# Mutating a minibinder against glycine cleavage system H protein

The target is glycine cleavage system H protein: MTTYYSEEHEWVTVEGDIATVGITQHAADQLGEIVFVEQKEAGDDFEKGDEIGVIESVKAASEIYAPLDGEVVEANESLADTPGALNESPEGDAWIYKIKLADKGQLEELMDLDGYKALIG

The starting minibinder: SSLAGLSPGEREEELARRERARRRARRAPKIRSLFAQFRAFLAQREALGLEQDEQKATVTLTSGGETLTALFSKSEFIALVQRRMREVMAQ

Predicted structure:
Amino acid sequence: MTTYYSEEHEWVTVEGDIATVGITQHAADQLGEIVFVEQKEAGDDFEKGDEIGVIESVKAASEIYAPLDGEVVEANESLADTPGALNESPEGDAWIYKIKLADKGQLEELMDLDGYKALIG
Amino acid sequence: SSLAGLSPGEREEELARRERARRRARRAPKIRSLFAQFRAFLAQREALGLEQDEQKATVTLTSGGETLTALFSKSEFIALVQRRMREVMAQ
């Protein structure tokens, strides 16, 4: 399974036409204790670069940006009750969205792990 | 976007999207207000030198036209703000 990364610190994994999206461990660490996540709902659509949510922490608010064009199939509802899961397992259990991709060719615009490591230094 | 040219199913989906967007717009100022008050509480704690989570400070929280003033620890206030956010999201 290949993981793609955005410059805005989102990760993306793809199975068929469905992508799972979340924030990287790096992003979660920079935010500190996460206390609230504002999410779009199933059926909502967006274009790459659109603001699709907000993560609120004790230190800051950070926007979540769409890494690709798509439509929300499922938002992780557990984050409403347990937003701290983003600090503990941002790249696993605390995925934020499952989205139906409009154009899988957009994955070529994202970076692989080595590129992401270079970005965050 | 225009409803013209959409199938009945596509039109229903577009109307549902518009209704969700209207609900988000009605909620947005309430959410912004709660975030601002949350930040003010954290800033107050820092200014008072309250480094331990269990230390309490007086906080005033205004939500839904009501005002609450009480002593809260950090964790108690976080829980209060989260409850109020859930109430806003239910509207």

All structures and binding effects described here are computed predictions, not experimental measurements.

## Step 1: F35Y

What does a hydroxyl do on the binder's F35, in helix 1?

Result: The variant ranks far lower than the start. Phenylalanine rests against target F36 and E56, whereas tyrosine leaves the complex without a reliable predicted arrangement. The site may lack room for a polar tip.

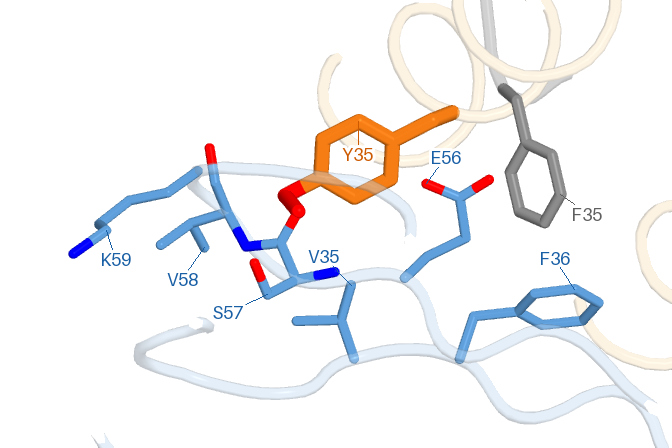
F35Y near target F36 and E56, with the old side chain gray, the new one orange and target residues blue. Dashes in these pictures mark polar contacts in a single prediction; the description keeps to bonds found in a majority of the models.

## Step 2: K74R

How does arginine compare with lysine here in helix 2?

Result: K74R ranks higher and becomes the running best. Lysine only grazes target E33 and V58, while arginine forms a salt bridge with E33, probably thanks to its longer reach. Binder R23 loses its bridge to target E41.

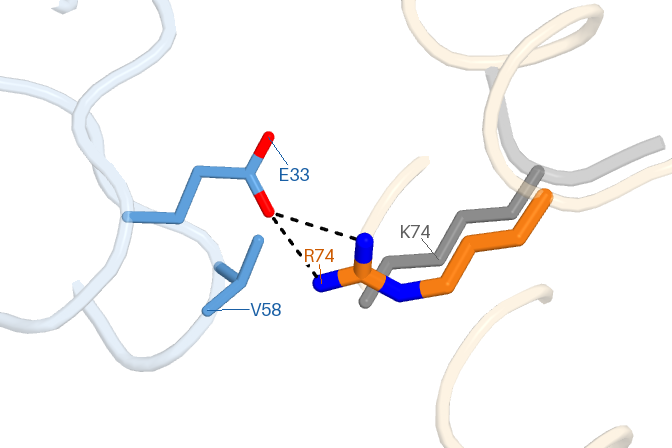
K74R beside target E33 and V58.

## Step 3: R39W

What if a helix 1 arginine becomes tryptophan?

Result: It underperforms the running best in silico. Tryptophan keeps a hydrogen bond to the target's S57 backbone and lies against A60 and A61, but gives up the E56 salt bridge and the A60 backbone bond. Packing seems a poor substitute for these.

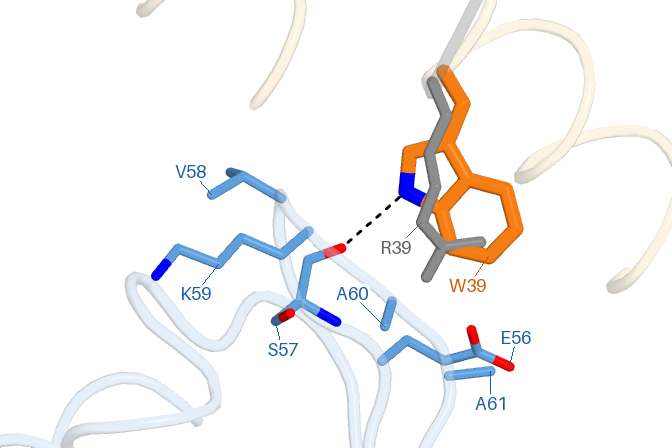
R39W with target E56 through A61.

## Step 4: L42Q

Can glutamine stand in for leucine on helix 1?

Result: This mutation ranks far lower. Leucine sits against target V58, which glutamine hardly reaches. A polar amide is presumably a poor partner for that greasy side chain.

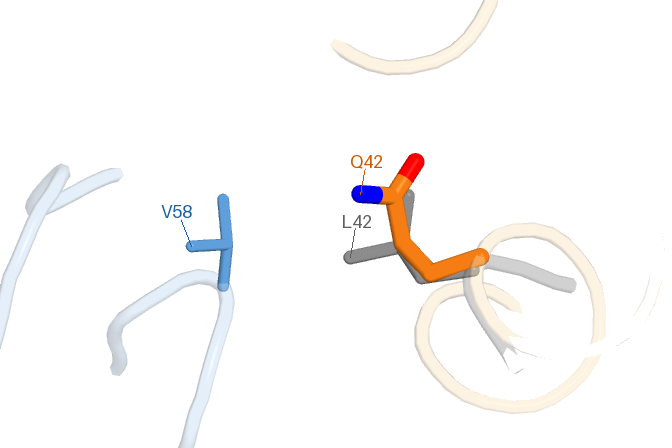
L42Q next to target V58.

## Step 5: F38L

Does helix 1 need a ring at position 38?

Result: The ranking is about level, and F38 stays. Phenylalanine covers target V35 and V58, while leucine just brushes V35, so the ring's contacts appear dispensable.

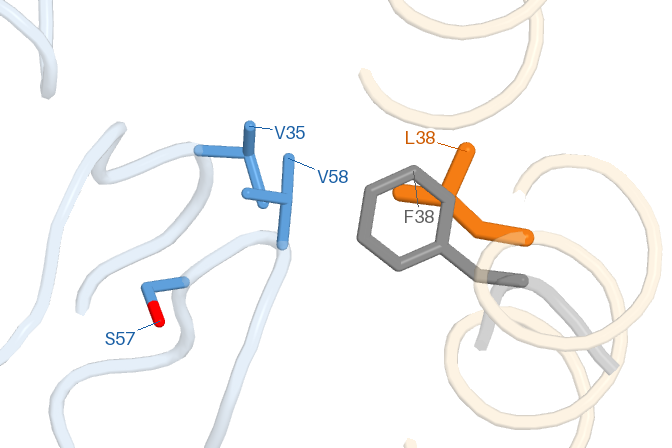
F38L among target V35, S57 and V58.

## Step 6: R24H and R86N

What happens when each helix gives up an arginine?

Result: The pair ranks far lower. On helix 1, histidine loses the salt bridge to target D44, and nearby binder R17 releases target G43 and D45. On helix 2, asparagine gains a hydrogen bond to the target's A80 backbone. The lost bridges may explain the drop, but neither mutation is isolated.

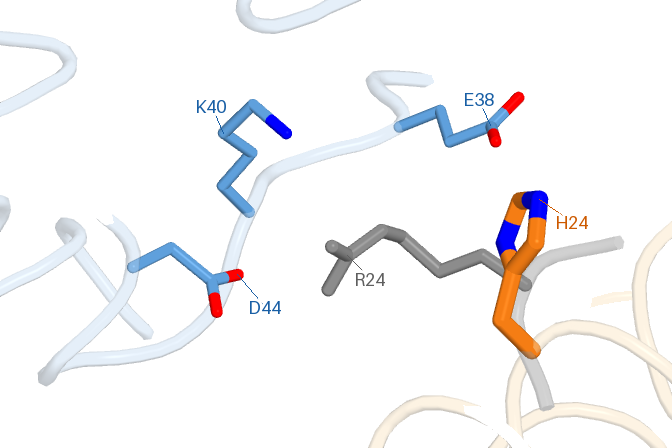
R24H near target E38, K40 and D44.

## Step 7: R17G

What follows from removing a side chain early in helix 1?

Result: R17G underperforms in silico. Arginine bridges to target D45 and E71 and bonds to the G43 backbone; glycine holds no lasting contact. Binder R20 takes over at target G43, apparently without making up for the missing charge.

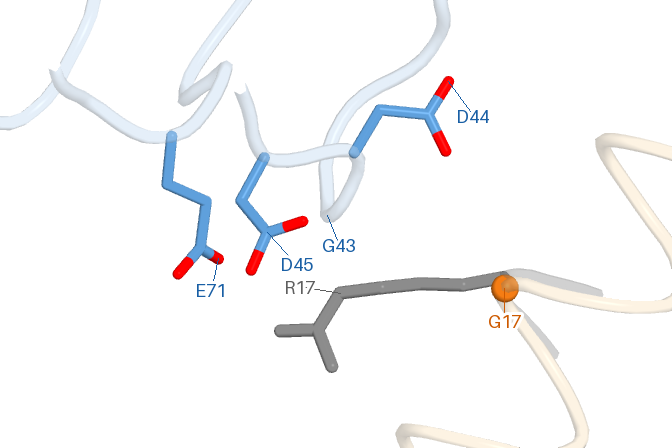
R17G with target G43, D44, D45 and E71.

## Step 8: R17N and L42Y

How do an amide and a ring fare, far apart on helix 1?

Result: Together they rank far lower. Asparagine merely skims target G43, without the bridges to D45 and E71. Tyrosine meets target V58 as leucine does. Lost charge pairing is a plausible cause, though tyrosine's bulk may contribute.

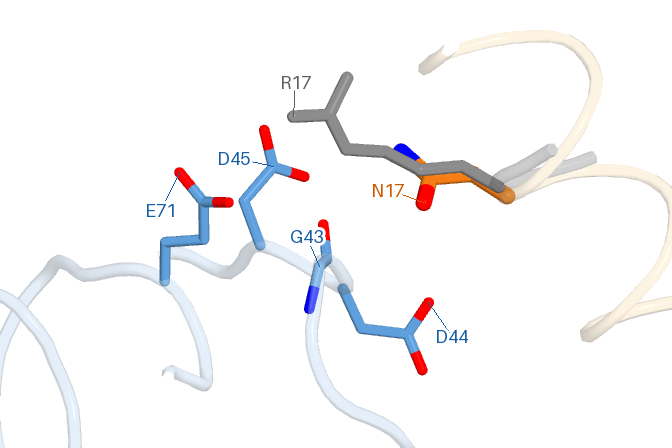
R17N facing target G43, D44, D45 and E71.

## Step 9: R20H and R27H

Can histidines replace two helix 1 arginines?

Result: The variant underperforms by a wide margin in silico. Binder H20 hydrogen-bonds to target E41 but loses the D44 salt bridge, and position 27 loses its faint touch on E41. Binder R17 and R24 each shed a bridge too. Short, mostly neutral histidine probably suits this acidic patch poorly.

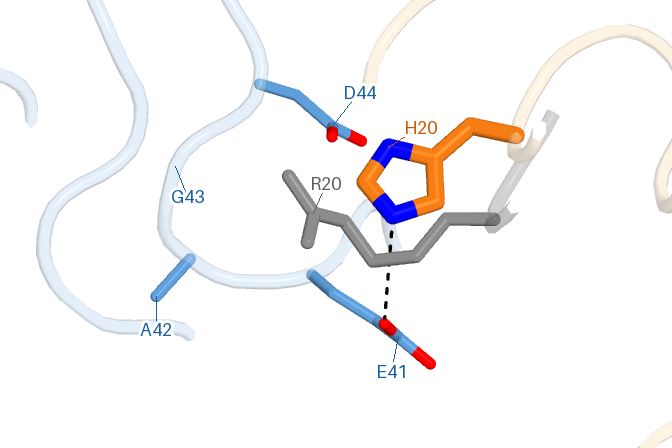
R20H alongside target E41 through D44.

## Step 10: R24P

What does proline do within helix 1?

Result: It ranks far lower. The bridge to target D44 disappears, and binder R17 again lets go of target G43 and D45. Proline may distort the helix, although the same losses accompany histidine in step 6.

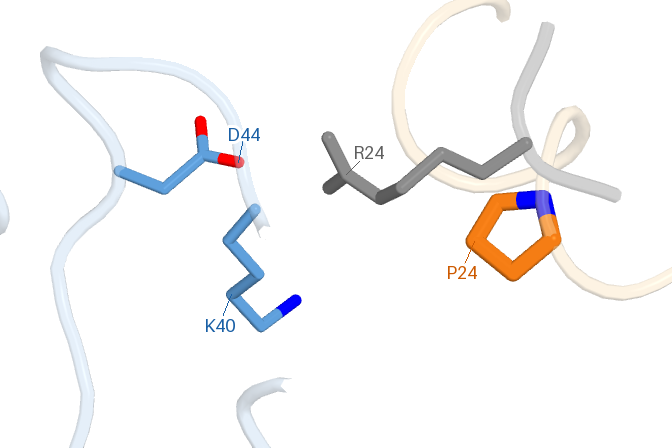
R24P near target K40 and D44.

## Step 11: R20F and L42M

How does helix 1 take phenylalanine and methionine?

Result: This combination ranks far lower. Methionine preserves the contact with target V58. Phenylalanine abandons target E41 and D44 for a glancing touch on K40, and binder R17 parts from target D45, making position 20 the likelier cause.

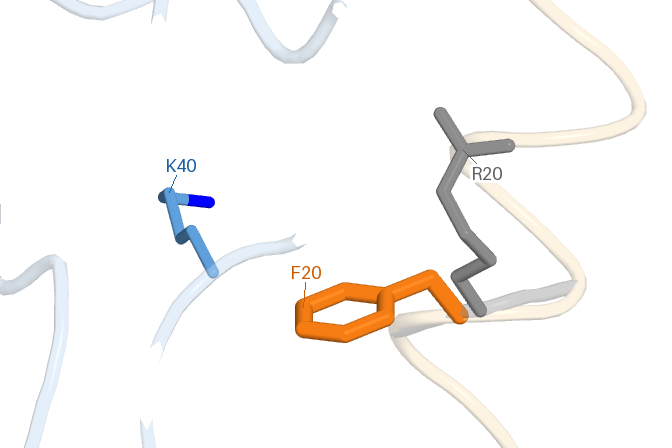
R20F by target K40, with the old binder laid onto the new pose.

## Step 12: R20V and F35V

What if two helix 1 residues shrink to valine?

Result: The design underperforms heavily in silico. Binder position 20 loses its bridge to target D44. Binder position 35 still reaches target E56, but no longer the target's V35 and F36. Valine may be too short for either job, and it favors helices less.

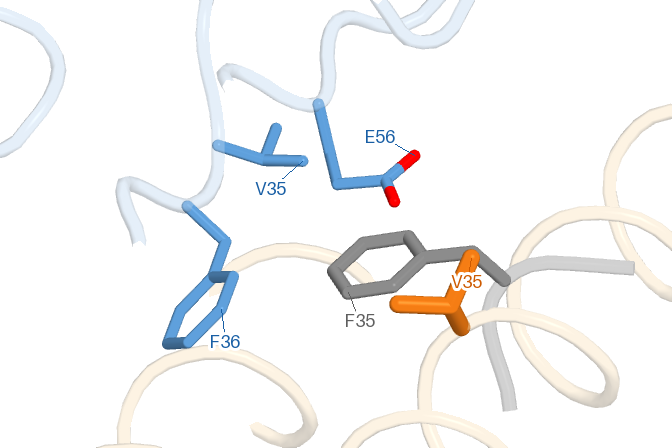
Binder F35V with target V35, F36 and E56.

## Step 13: F35K and R39E

What comes of adding one charge to helix 1 and reversing another?

Result: The pair ranks far lower, and its placement on the target is too uncertain to read contacts. Lysine removes the ring that meets target V35 and F36, while glutamate could repel target E56, arginine's former partner.

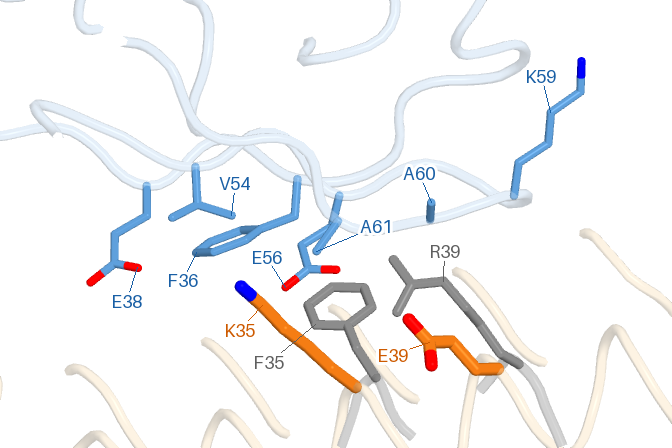
F35K and R39E laid onto the earlier design's pose, near target F36, E56 and A60.

## Step 14: R32F and L42Y

How do two more aromatic residues sit on helix 1?

Result: They rank lower. Neither residue at binder position 32 makes a consistent contact in this comparison, and tyrosine retains leucine's contact with target V58. Binder R17 loses target E71, but that also happens in the neutral step 5, so the contacts leave the drop unexplained.

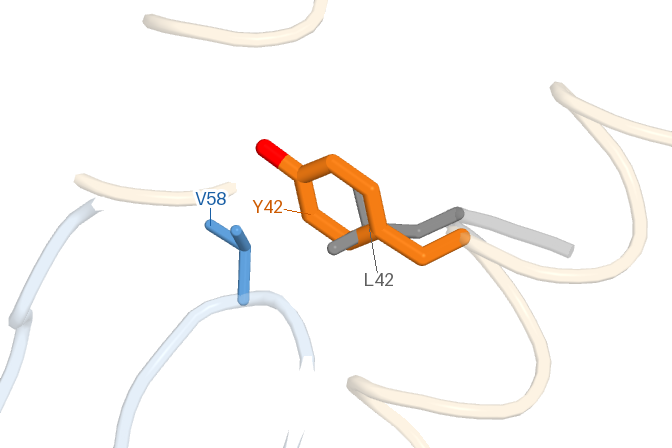
L42Y against target V58.

## Step 15: I78L and R86K

What do two conservative swaps in helix 2 do?

Result: The pair ranks far higher, and both join K74R in the running best. Leucine, like isoleucine, leans on target V35. Lysine turns a marginal contact with target D81 into a salt bridge, and binder R39 gains packing against target V58 and K59, though some contacts elsewhere lapse. The bridge and a snugger fit may both help; their shares cannot be separated.

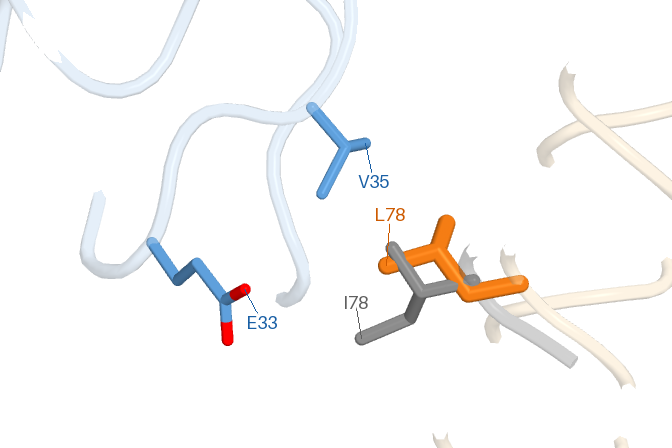
I78L beside target E33 and V35.

## Step 16: V59G and M85A

What about trimming side chains in strand 1 and helix 2?

Result: The variant outperforms the running best in silico, so both mutations carry forward. Binder position 59 stays off the interface, and alanine still touches target F36. Binder M89 now reaches target F36 and E38, and binder F38 regains target V35. Alanine may let the surfaces settle closer, but it is not tested alone.

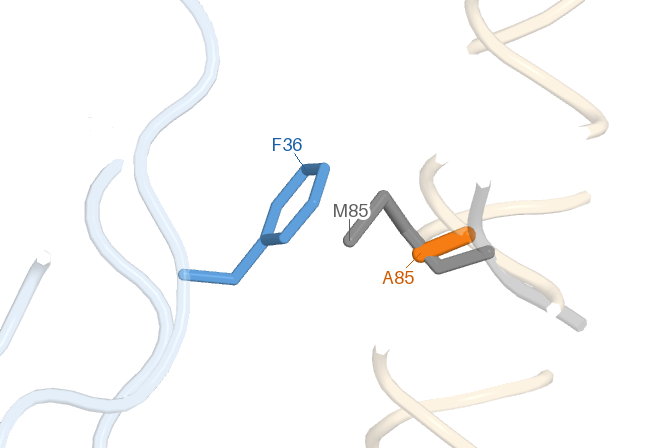
M85A next to target F36.

## Step 17: E66K and R83K

Do lysines in strand 2 and helix 2 matter?

Result: The ranking hardly moves, and neither is kept. Neither position engages the target steadily before or after, although binder I31 gains contact with target E38.

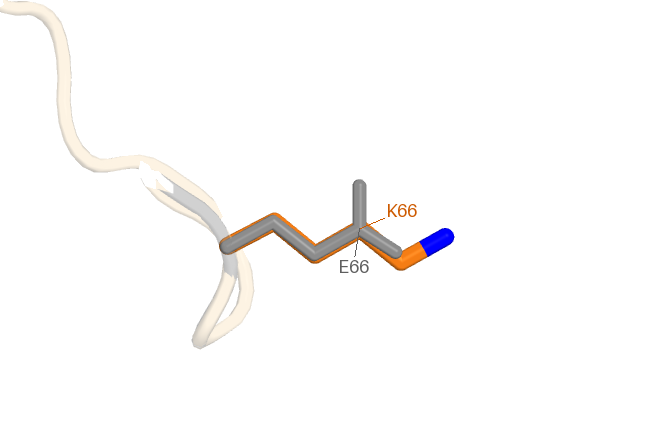
E66K, with no target residue close enough to draw.

## Step 18: R24Y and R39Y

Can tyrosines take the place of two helix 1 arginines?

Result: They rank far lower. Binder Y24 lies along target E38, Q39 and K40 and bonds to the G53 backbone. Binder Y39 hydrogen-bonds to target E56 and nearby backbone. The salt bridges to target D44 and E56 vanish, however, suggesting that charge matters more here than added contact.

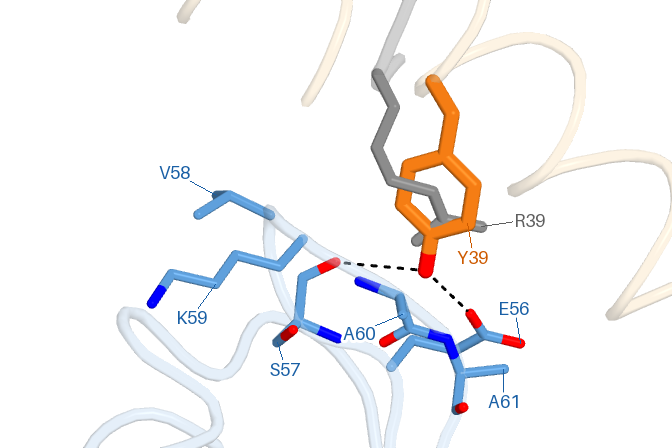
R39Y with target E56 through A61.

## Step 19: L78M

How does flexible methionine compare with leucine in helix 2?

Result: The two rank about equally, and leucine stays. Both rest on target V35, which seems to accept several aliphatic shapes.

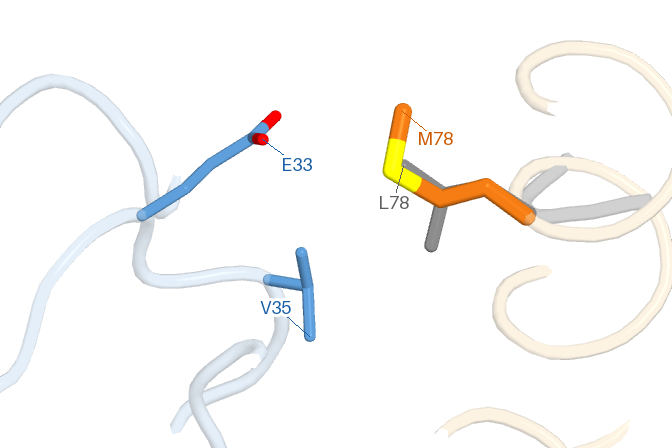
L78M near target E33 and V35.

## What this target wants

The overall best comes from step 16. It carries V59G, K74R, I78L, M85A and R86K, and ranks far higher than the start, with a confidently predicted interface.

Its sequence: SSLAGLSPGEREEELARRERARRRARRAPKIRSLFAQFRAFLAQREALGLEQDEQKATGTLTSGGETLTALFSRSEFLALVQRRAKEVMAQ

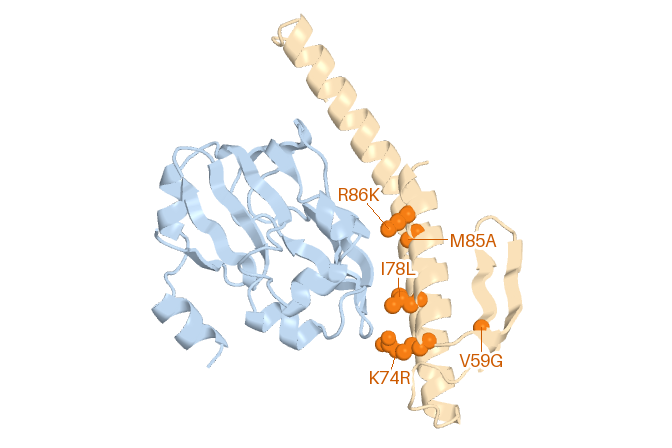
The final complex, with the target pale blue, the binder pale orange and side chains that differ from the start as orange spheres.

The predictions favor long, positive side chains facing the target's acids. On helix 1, binder R17 pairs with target D45, binder R20 and R24 with target D44, and binder R39 with target E56. In the final model, binder R32 also bridges to target E38 and E56. Helix 2 adds R74 for target E33 and K86 for target D81. Single mutations support the arginines at 17, 39 and 74 most directly.

They also favor nonpolar cover for target V35, F36 and V58: phenylalanine at binder position 35, leucine at 42 and an aliphatic residue at 78. Position 38 tolerates leucine, and a small residue at 85 fits alongside M89. Binder Q82 adds a hydrogen bond to the target's V35 backbone.

For predicted binding, avoid polar groups at binder positions 35 and 42, proline at 24, and neutral or acidic replacements for the arginines at 17, 20, 24 and 39, even when they add contacts.